Target, a transcriptional coactivator p15 (PC4) C-terminal domain-containing protein from unclassified Elusimicrobiota (possibly a single domain of it): MRKRIGDPLTIFMNATPVAKIAKTRLEEIRVSVLRNNKVDVRTYFHYPQEPEPKPTKKGLMLSFKYIPQILAAFGKLLKDEKYEFNLLLNETEKEQLKTYTGDYKGARLVHIRSFYRKEGVFQPGKGIAFPRGLLVPVIDALKRAEELKD

Starting nanobody (VHH), numbered sequentially rather than by an antibody scheme: QVQLVESVGGLVQPGDSLRLSCAASGPNFRTLLIAWFRQVPGKEREFVSHIYGKSMTKYADSVEGRFTISRDSAKRTVYLQMNTLAPEDTAAYYCAAVRPVGGLSTRAEDYTSWGQGTLVTVSS

Folding the sequences together gives this model.
Amino acid sequence: MRKRIGDPLTIFMNATPVAKIAKTRLEEIRVSVLRNNKVDVRTYFHYPQEPEPKPTKKGLMLSFKYIPQILAAFGKLLKDEKYEFNLLLNETEKEQLKTYTGDYKGARLVHIRSFYRKEGVFQPGKGIAFPRGLLVPVIDALKRAEELKD
Amino acid sequence: QVQLVESVGGLVQPGDSLRLSCAASGPNFRTLLIAWFRQVPGKEREFVSHIYGKSMTKYADSVEGRFTISRDSAKRTVYLQMNTLAPEDTAAYYCAAVRPVGGLSTRAEDYTSWGQGTLVTVSS
């Protein structure tokens, strides 16, 4: 089975990065505006022998129409660290798009994630998760992406 | 690889208005943070204003309310409308650009492309 390419250039050719946000020592989140007028939010990984980080499968493309609801929820979590949310942004028979909070090993994580129906049950699919501590740069990046909307 | 060309400045009287333009050439105009800086001889460059995207603007305190920055994406041009000009606005005005991947800087050293500058003189 071929990996999701290991050819990051296909995705990169259509992306205009507006933010590169350190997540770990080897990972960064990029927020990019695509030529198809969507926003890509994706983790990139720094390999030791590579001059540039490469995109990973941890990410998704979003329609701009969902950004206001996402920003509203993120803004509330920024003001109140105990705020919890689980928002259904879009649903079809086979897919859901959600943004939600979750806890993992004592840390509050923020998710933007699609879910797909498999055997009658929605299962997690493509998405991104990041700690609450990155909300400020992520919110800023999404606001900047909105400024570049066609 | 972005090239910036400012309009011709001018000599005006206190209270007058003047509009400067900055034409940008090169790829990806949409993603540029474009700013105006000004410089009086013997002093450091001073931030005047910048614009990002459709409406993210910022102004130095000394010009807020009097100057307006705007952009026209079809013409790939950024404008600085300067109203109520005073002698202290006399300076060389520079257009500058950068592609930010973090915050929207007001510091000259964070801008990577610069125009040649244009002189605005406000006489007494």

The target site comprises helical residues K143, R144, E147 and L148, the adjoining loop residues K149 and D150, and strand residues T16 to K20 and V33. All structures and effects on binding here are computed, presumably reasonable estimates from structure prediction rather than measurements.

In the starting binder's CDR1, R30 forms a salt bridge with target D150 and T31 rests on target T16. In CDR2, Y52 and M56 lie against the target helix, while K54, S55 and M56 hydrogen-bond to target E147. In CDR3, V101 pairs backbones with target K20, and G102 and L104 engage target R144.

Round 1 tests G53→K in CDR2, and the predicted result is a large setback. The glycine only grazes target E147 and L148, and the lysine variant cannot be placed on the target with confidence. The loop may lack room for a long side chain, or may need glycine's backbone freedom.

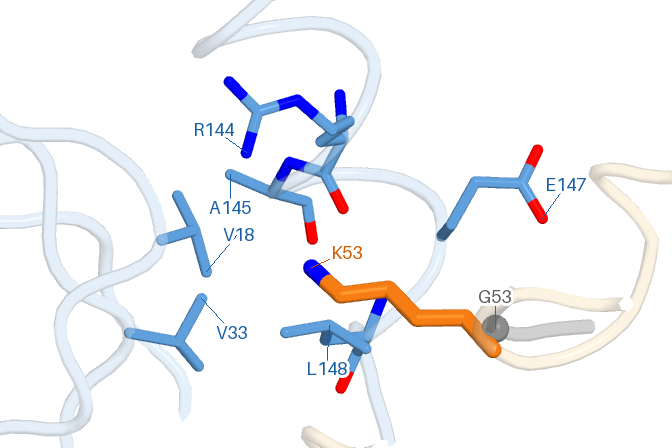
Binder G53→K, laid onto the earlier pose near target R144, E147 and L148, with the old side chain gray, the new one orange and target residues blue. Dashes in these pictures mark polar contacts in a single prediction; the discussion ignores those that don't recur across predictions.

In round 2, Y52→F (CDR2) with R99→I (CDR3) raises predicted affinity, and both are carried forward. Without its hydroxyl, the ring keeps its contacts with target R144 and L148 and adds E147. I99 brushes target P17, whereas the arginine had no steady partner. More nonpolar contact may outweigh the backbone hydrogen bonds lost at binder K54 and G102, but neither substitution can be credited separately.

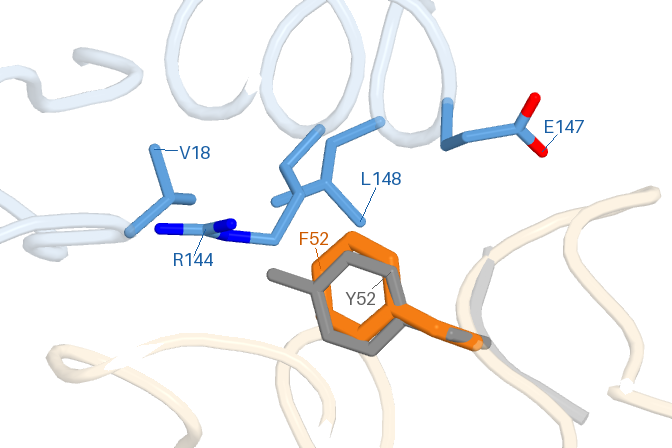
Binder Y52→F beside target V18, R144, E147 and L148.

In round 3, the computed affinity of the R30→S (CDR1), G103→Q (CDR3) variant falls far below that of the best design so far. Arginine lies against target L148 and hydrogen-bonds to its backbone, while the short serine hardly reaches it. Q103, like the glycine, only skims target R144, and binder V101 loses contact with target P17 and A19. Either substitution could be responsible.

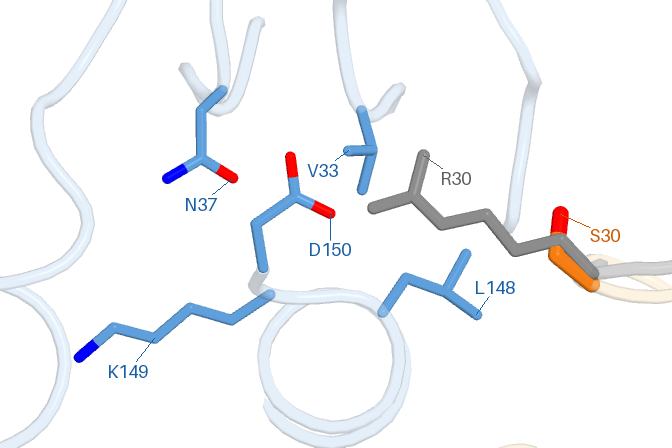
Binder R30→S near target L148, K149 and D150.

Introduced in round 4, T31→A improves predicted binding and is kept. Threonine sits against target T16, whereas alanine only brushes T16 and P17. Binder I99 now settles onto target P17 in place of V101, and the backbone of binder P100 hydrogen-bonds to target R144. A smaller side chain in CDR1 may let CDR3 seat better.

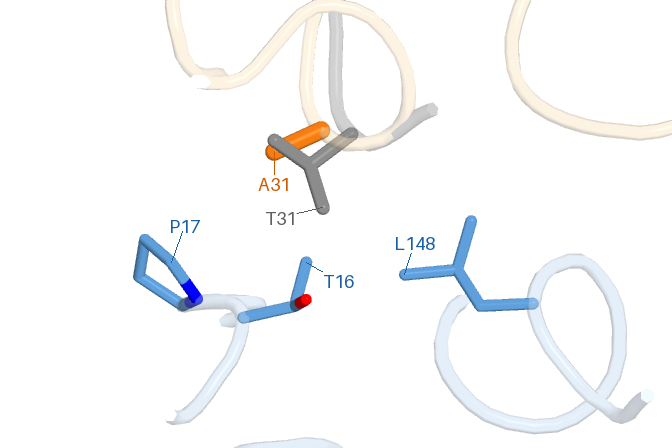
Binder T31→A near target T16, P17 and L148.

Round 5, S55→T in CDR2, is predicted to be a neutral change, so serine stays. Both residues hydrogen-bond to target E147 through backbone and side chain. Threonine preserves the hydroxyl, and its extra methyl group appears to add nothing.

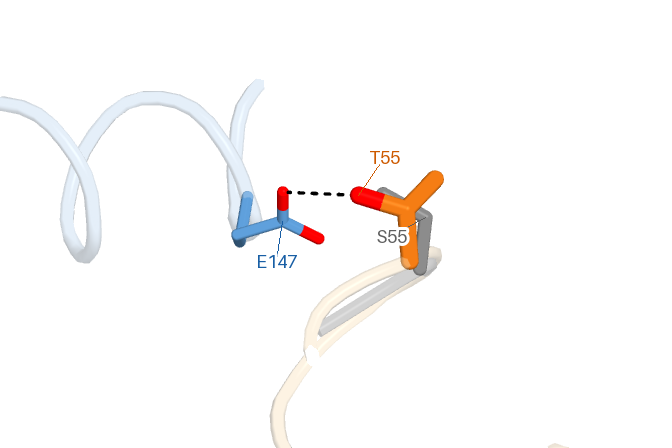
Binder S55→T beside target E147.

In round 6, G103→Y sharply lowers predicted affinity. The ring makes no more than glycine's glancing contact with target R144. Binder G102 gains a hydrogen bond to R144, but P100 loses its own, and I99 and V101 come away from target P17 and A19, respectively. Replacing this glycine seems to distort CDR3.

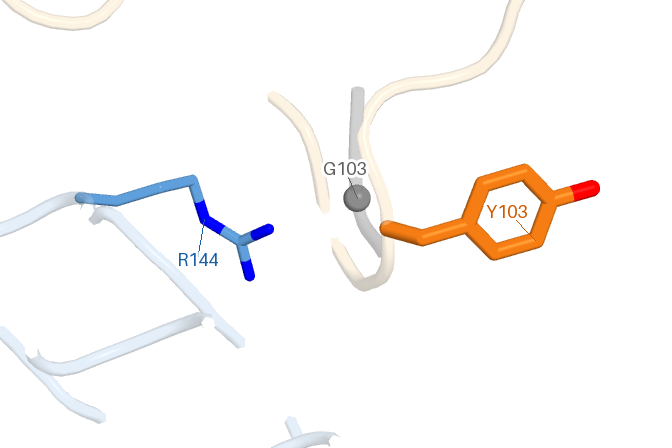
Binder G103→Y near target R144.

Round 7 pairs F52→Y with G53→Y, and computed affinity declines steeply relative to the best design so far. No reliable pose emerges, so new contacts cannot be read. Because the starting binder accommodates Y52, and round 1 also lost its pose on replacing G53, bulk at position 53 is the likelier cause.

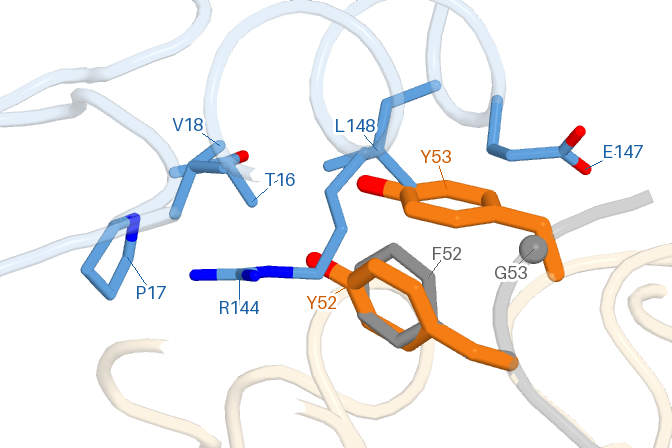
Binder F52→Y and G53→Y, laid onto the earlier pose near target V18, R144, E147 and L148.

Introduced together in round 8, A31→G and G102→Y improve predicted binding, and both are retained. G31 remains at the fringe, lightly touching target T16 and L148. Y102 lies against target K20, where glycine had no steady contact, and binder V101 adds target P17 and V18. An aromatic ring suits lysine's long aliphatic stem and positive charge, although the gain cannot be assigned to it alone.

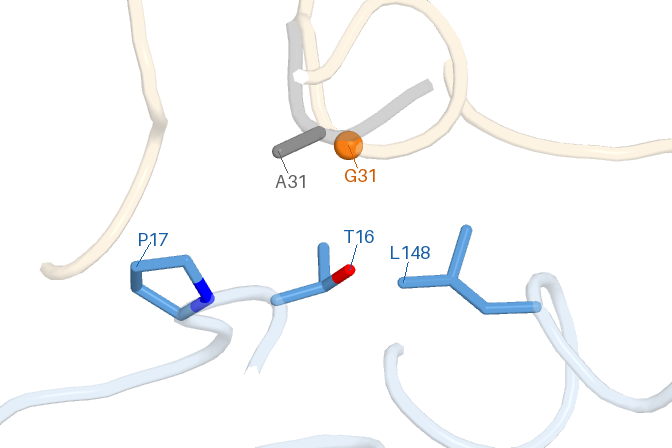
Binder A31→G near target T16, P17 and L148.

Round 9, G31→V with T106→P, is a predicted setback. Valine presses against target V18, but binder I99 loses target P17, echoing the idea that bulk at position 31 hinders CDR3. Position 106 has no steady target contact before or after, though proline could also alter the CDR3 backbone.

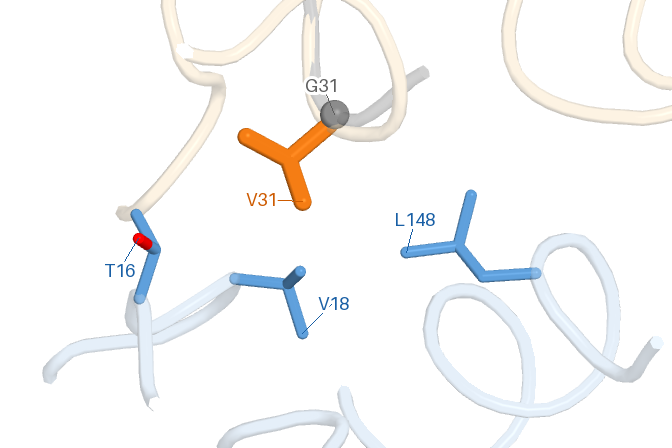
Binder G31→V near target T16, V18 and L148.

In round 10, F52→L lowers predicted affinity. Leucine keeps target R144 and L148 but not E147. Binder K54 loses its hydrogen bond to the backbone of target K149, while binder R30 gains one to target N37. A flat ring probably covers this face of the helix better than a smaller, branched side chain.

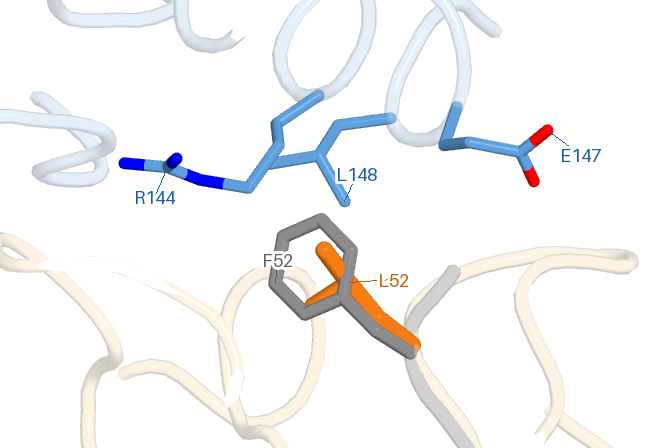
Binder F52→L beside target R144, E147 and L148.

In round 11, the S55→V, V101→N variant has far lower computed affinity than the best design so far. Valine lacks a hydroxyl, and position 55 loses both hydrogen bonds to target E147. The polar N101 gives up valine's close fit along target P17 to K20. CDR3 shifts so that P100 takes over the backbone pairing with target K20, and Y102 leaves that lysine. Both substitutions plausibly contribute.

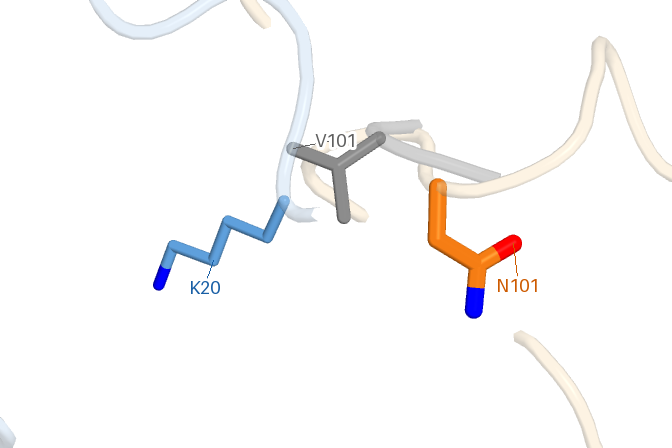
Binder V101→N near target K20, with the old binder laid onto the new pose.

Introduced in round 12, I99→A and V101→I impair predicted binding. Alanine no longer reaches target P17. I101 still covers target P17 to K20 but lacks valine's backbone hydrogen bond with K20, and binder Y102 also loses that residue. The larger side chain may push the loop off the strand, though the I99 loss could matter as much.

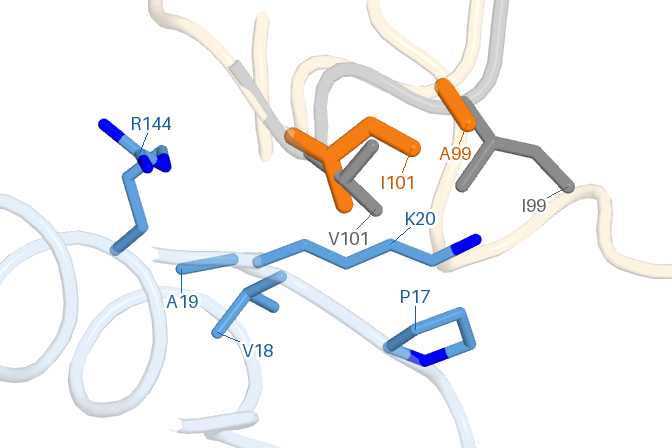
Binder V101→I and I99→A near target P17, V18, A19 and K20.

Round 13, G103→L, amounts to a large predicted setback. Leucine, like glycine, scarcely meets target R144, while binder I99 loses target P17 and V101 loses target V18. Glutamine, tyrosine and leucine here all accompany weakened strand contacts, suggesting that glycine's role is to shape the loop.

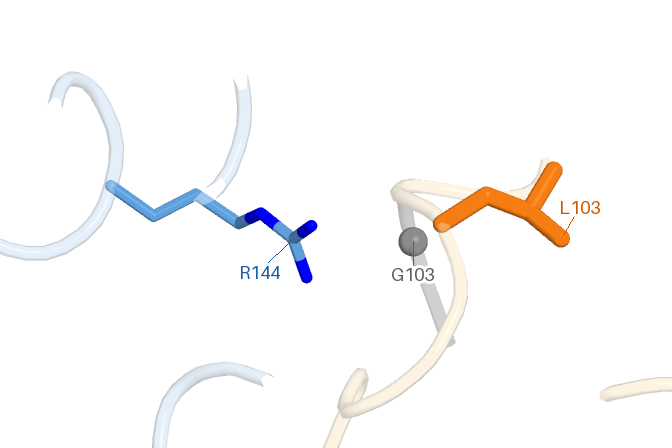
Binder G103→L near target R144.

In round 14, N28→S in CDR1 leaves predicted affinity about unchanged and is not adopted. Neither small polar residue has a steady target contact, which probably explains the indifference.

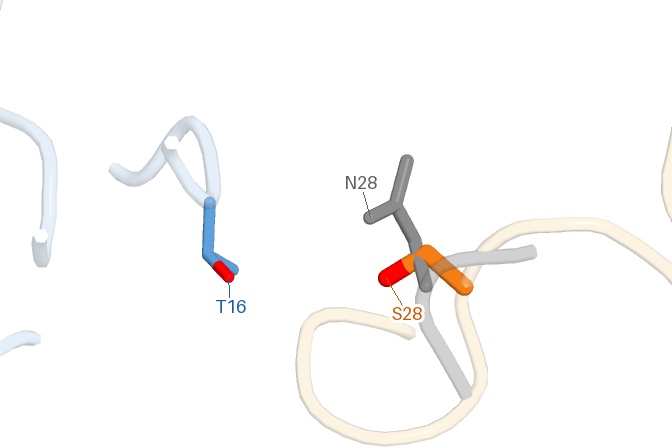
Binder N28→S with target T16.

In round 15, the computed affinity of the F52→M, P100→F variant drops far below that of the best design so far. Methionine keeps the helix contacts and adds target V18. F100 spreads over target P17 to K20, where proline only grazed V18 and R144, but binder I99 loses P17 and V101 loses P17 and V18. The new ring may displace better-fitting neighbors, although the loss of the ring at position 52 could also contribute.

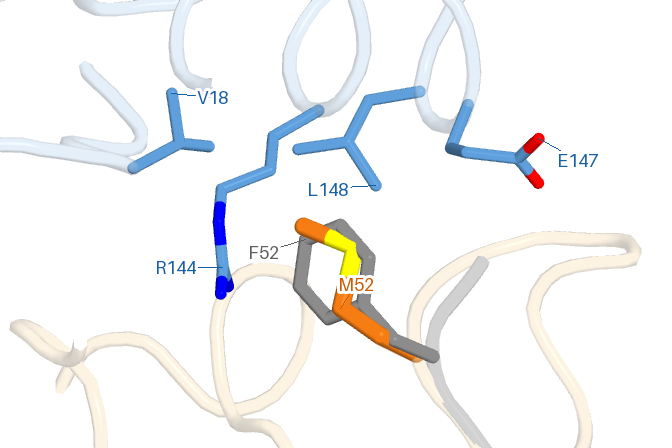
Binder F52→M beside target V18, R144, E147 and L148.

Introduced in round 16, P100→S impairs predicted binding. Both residues only skim target V18 and R144, and binder K54 even regains a backbone hydrogen bond with target E147, so the contacts do not explain the decline. Proline's rigidity may help hold CDR3 in shape.

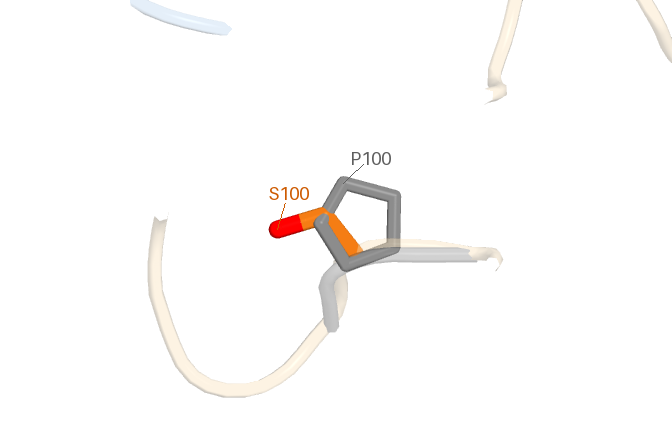
Binder P100→S, with no target residue close enough to be drawn.

The best design overall comes from round 8 and carries T31→G, Y52→F, R99→I and G102→Y. Its interface is modelled with confidence, and it is predicted to bind far better than the starting nanobody.

Final sequence: QVQLVESVGGLVQPGDSLRLSCAASGPNFRGLLIAWFRQVPGKEREFVSHIFGKSMTKYADSVEGRFTISRDSAKRTVYLQMNTLAPEDTAAYYCAAVIPVYGLSTRAEDYTSWGQGTLVTVSS

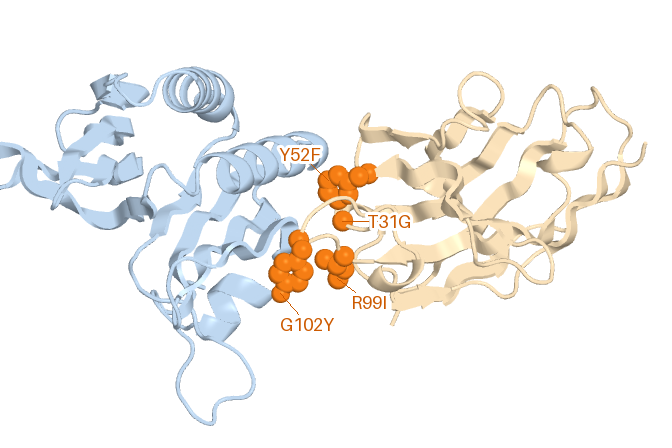
The final complex, with the target pale blue, the binder pale orange and side chains that differ from the start shown as orange spheres.

The predictions favor a binder that holds the target's helix and strand together. On the helix, they favor phenylalanine at binder position 52 against target R144, E147 and L148, and serine or threonine at 55, whose hydroxyl joins the backbones of 54 to 56 in hydrogen-bonding to E147. Binder M56 and L104 add nonpolar cover on target R144 but are never varied, and binder R30 supplies a positive partner for target D150. On the strand, the favored arrangement has binder I99 on target P17, a compact V101 along target P17 to K20 with its backbone paired to K20, and Y102 against that lysine, though these residues are only tested in paired substitutions.

The predictions also favor a small residue at binder position 31, proline at 100 and glycine at 53 and 103. They argue most strongly against large side chains at those two glycines, and more generally against added bulk that gains a contact of its own while pulling I99 and V101 off the target strand.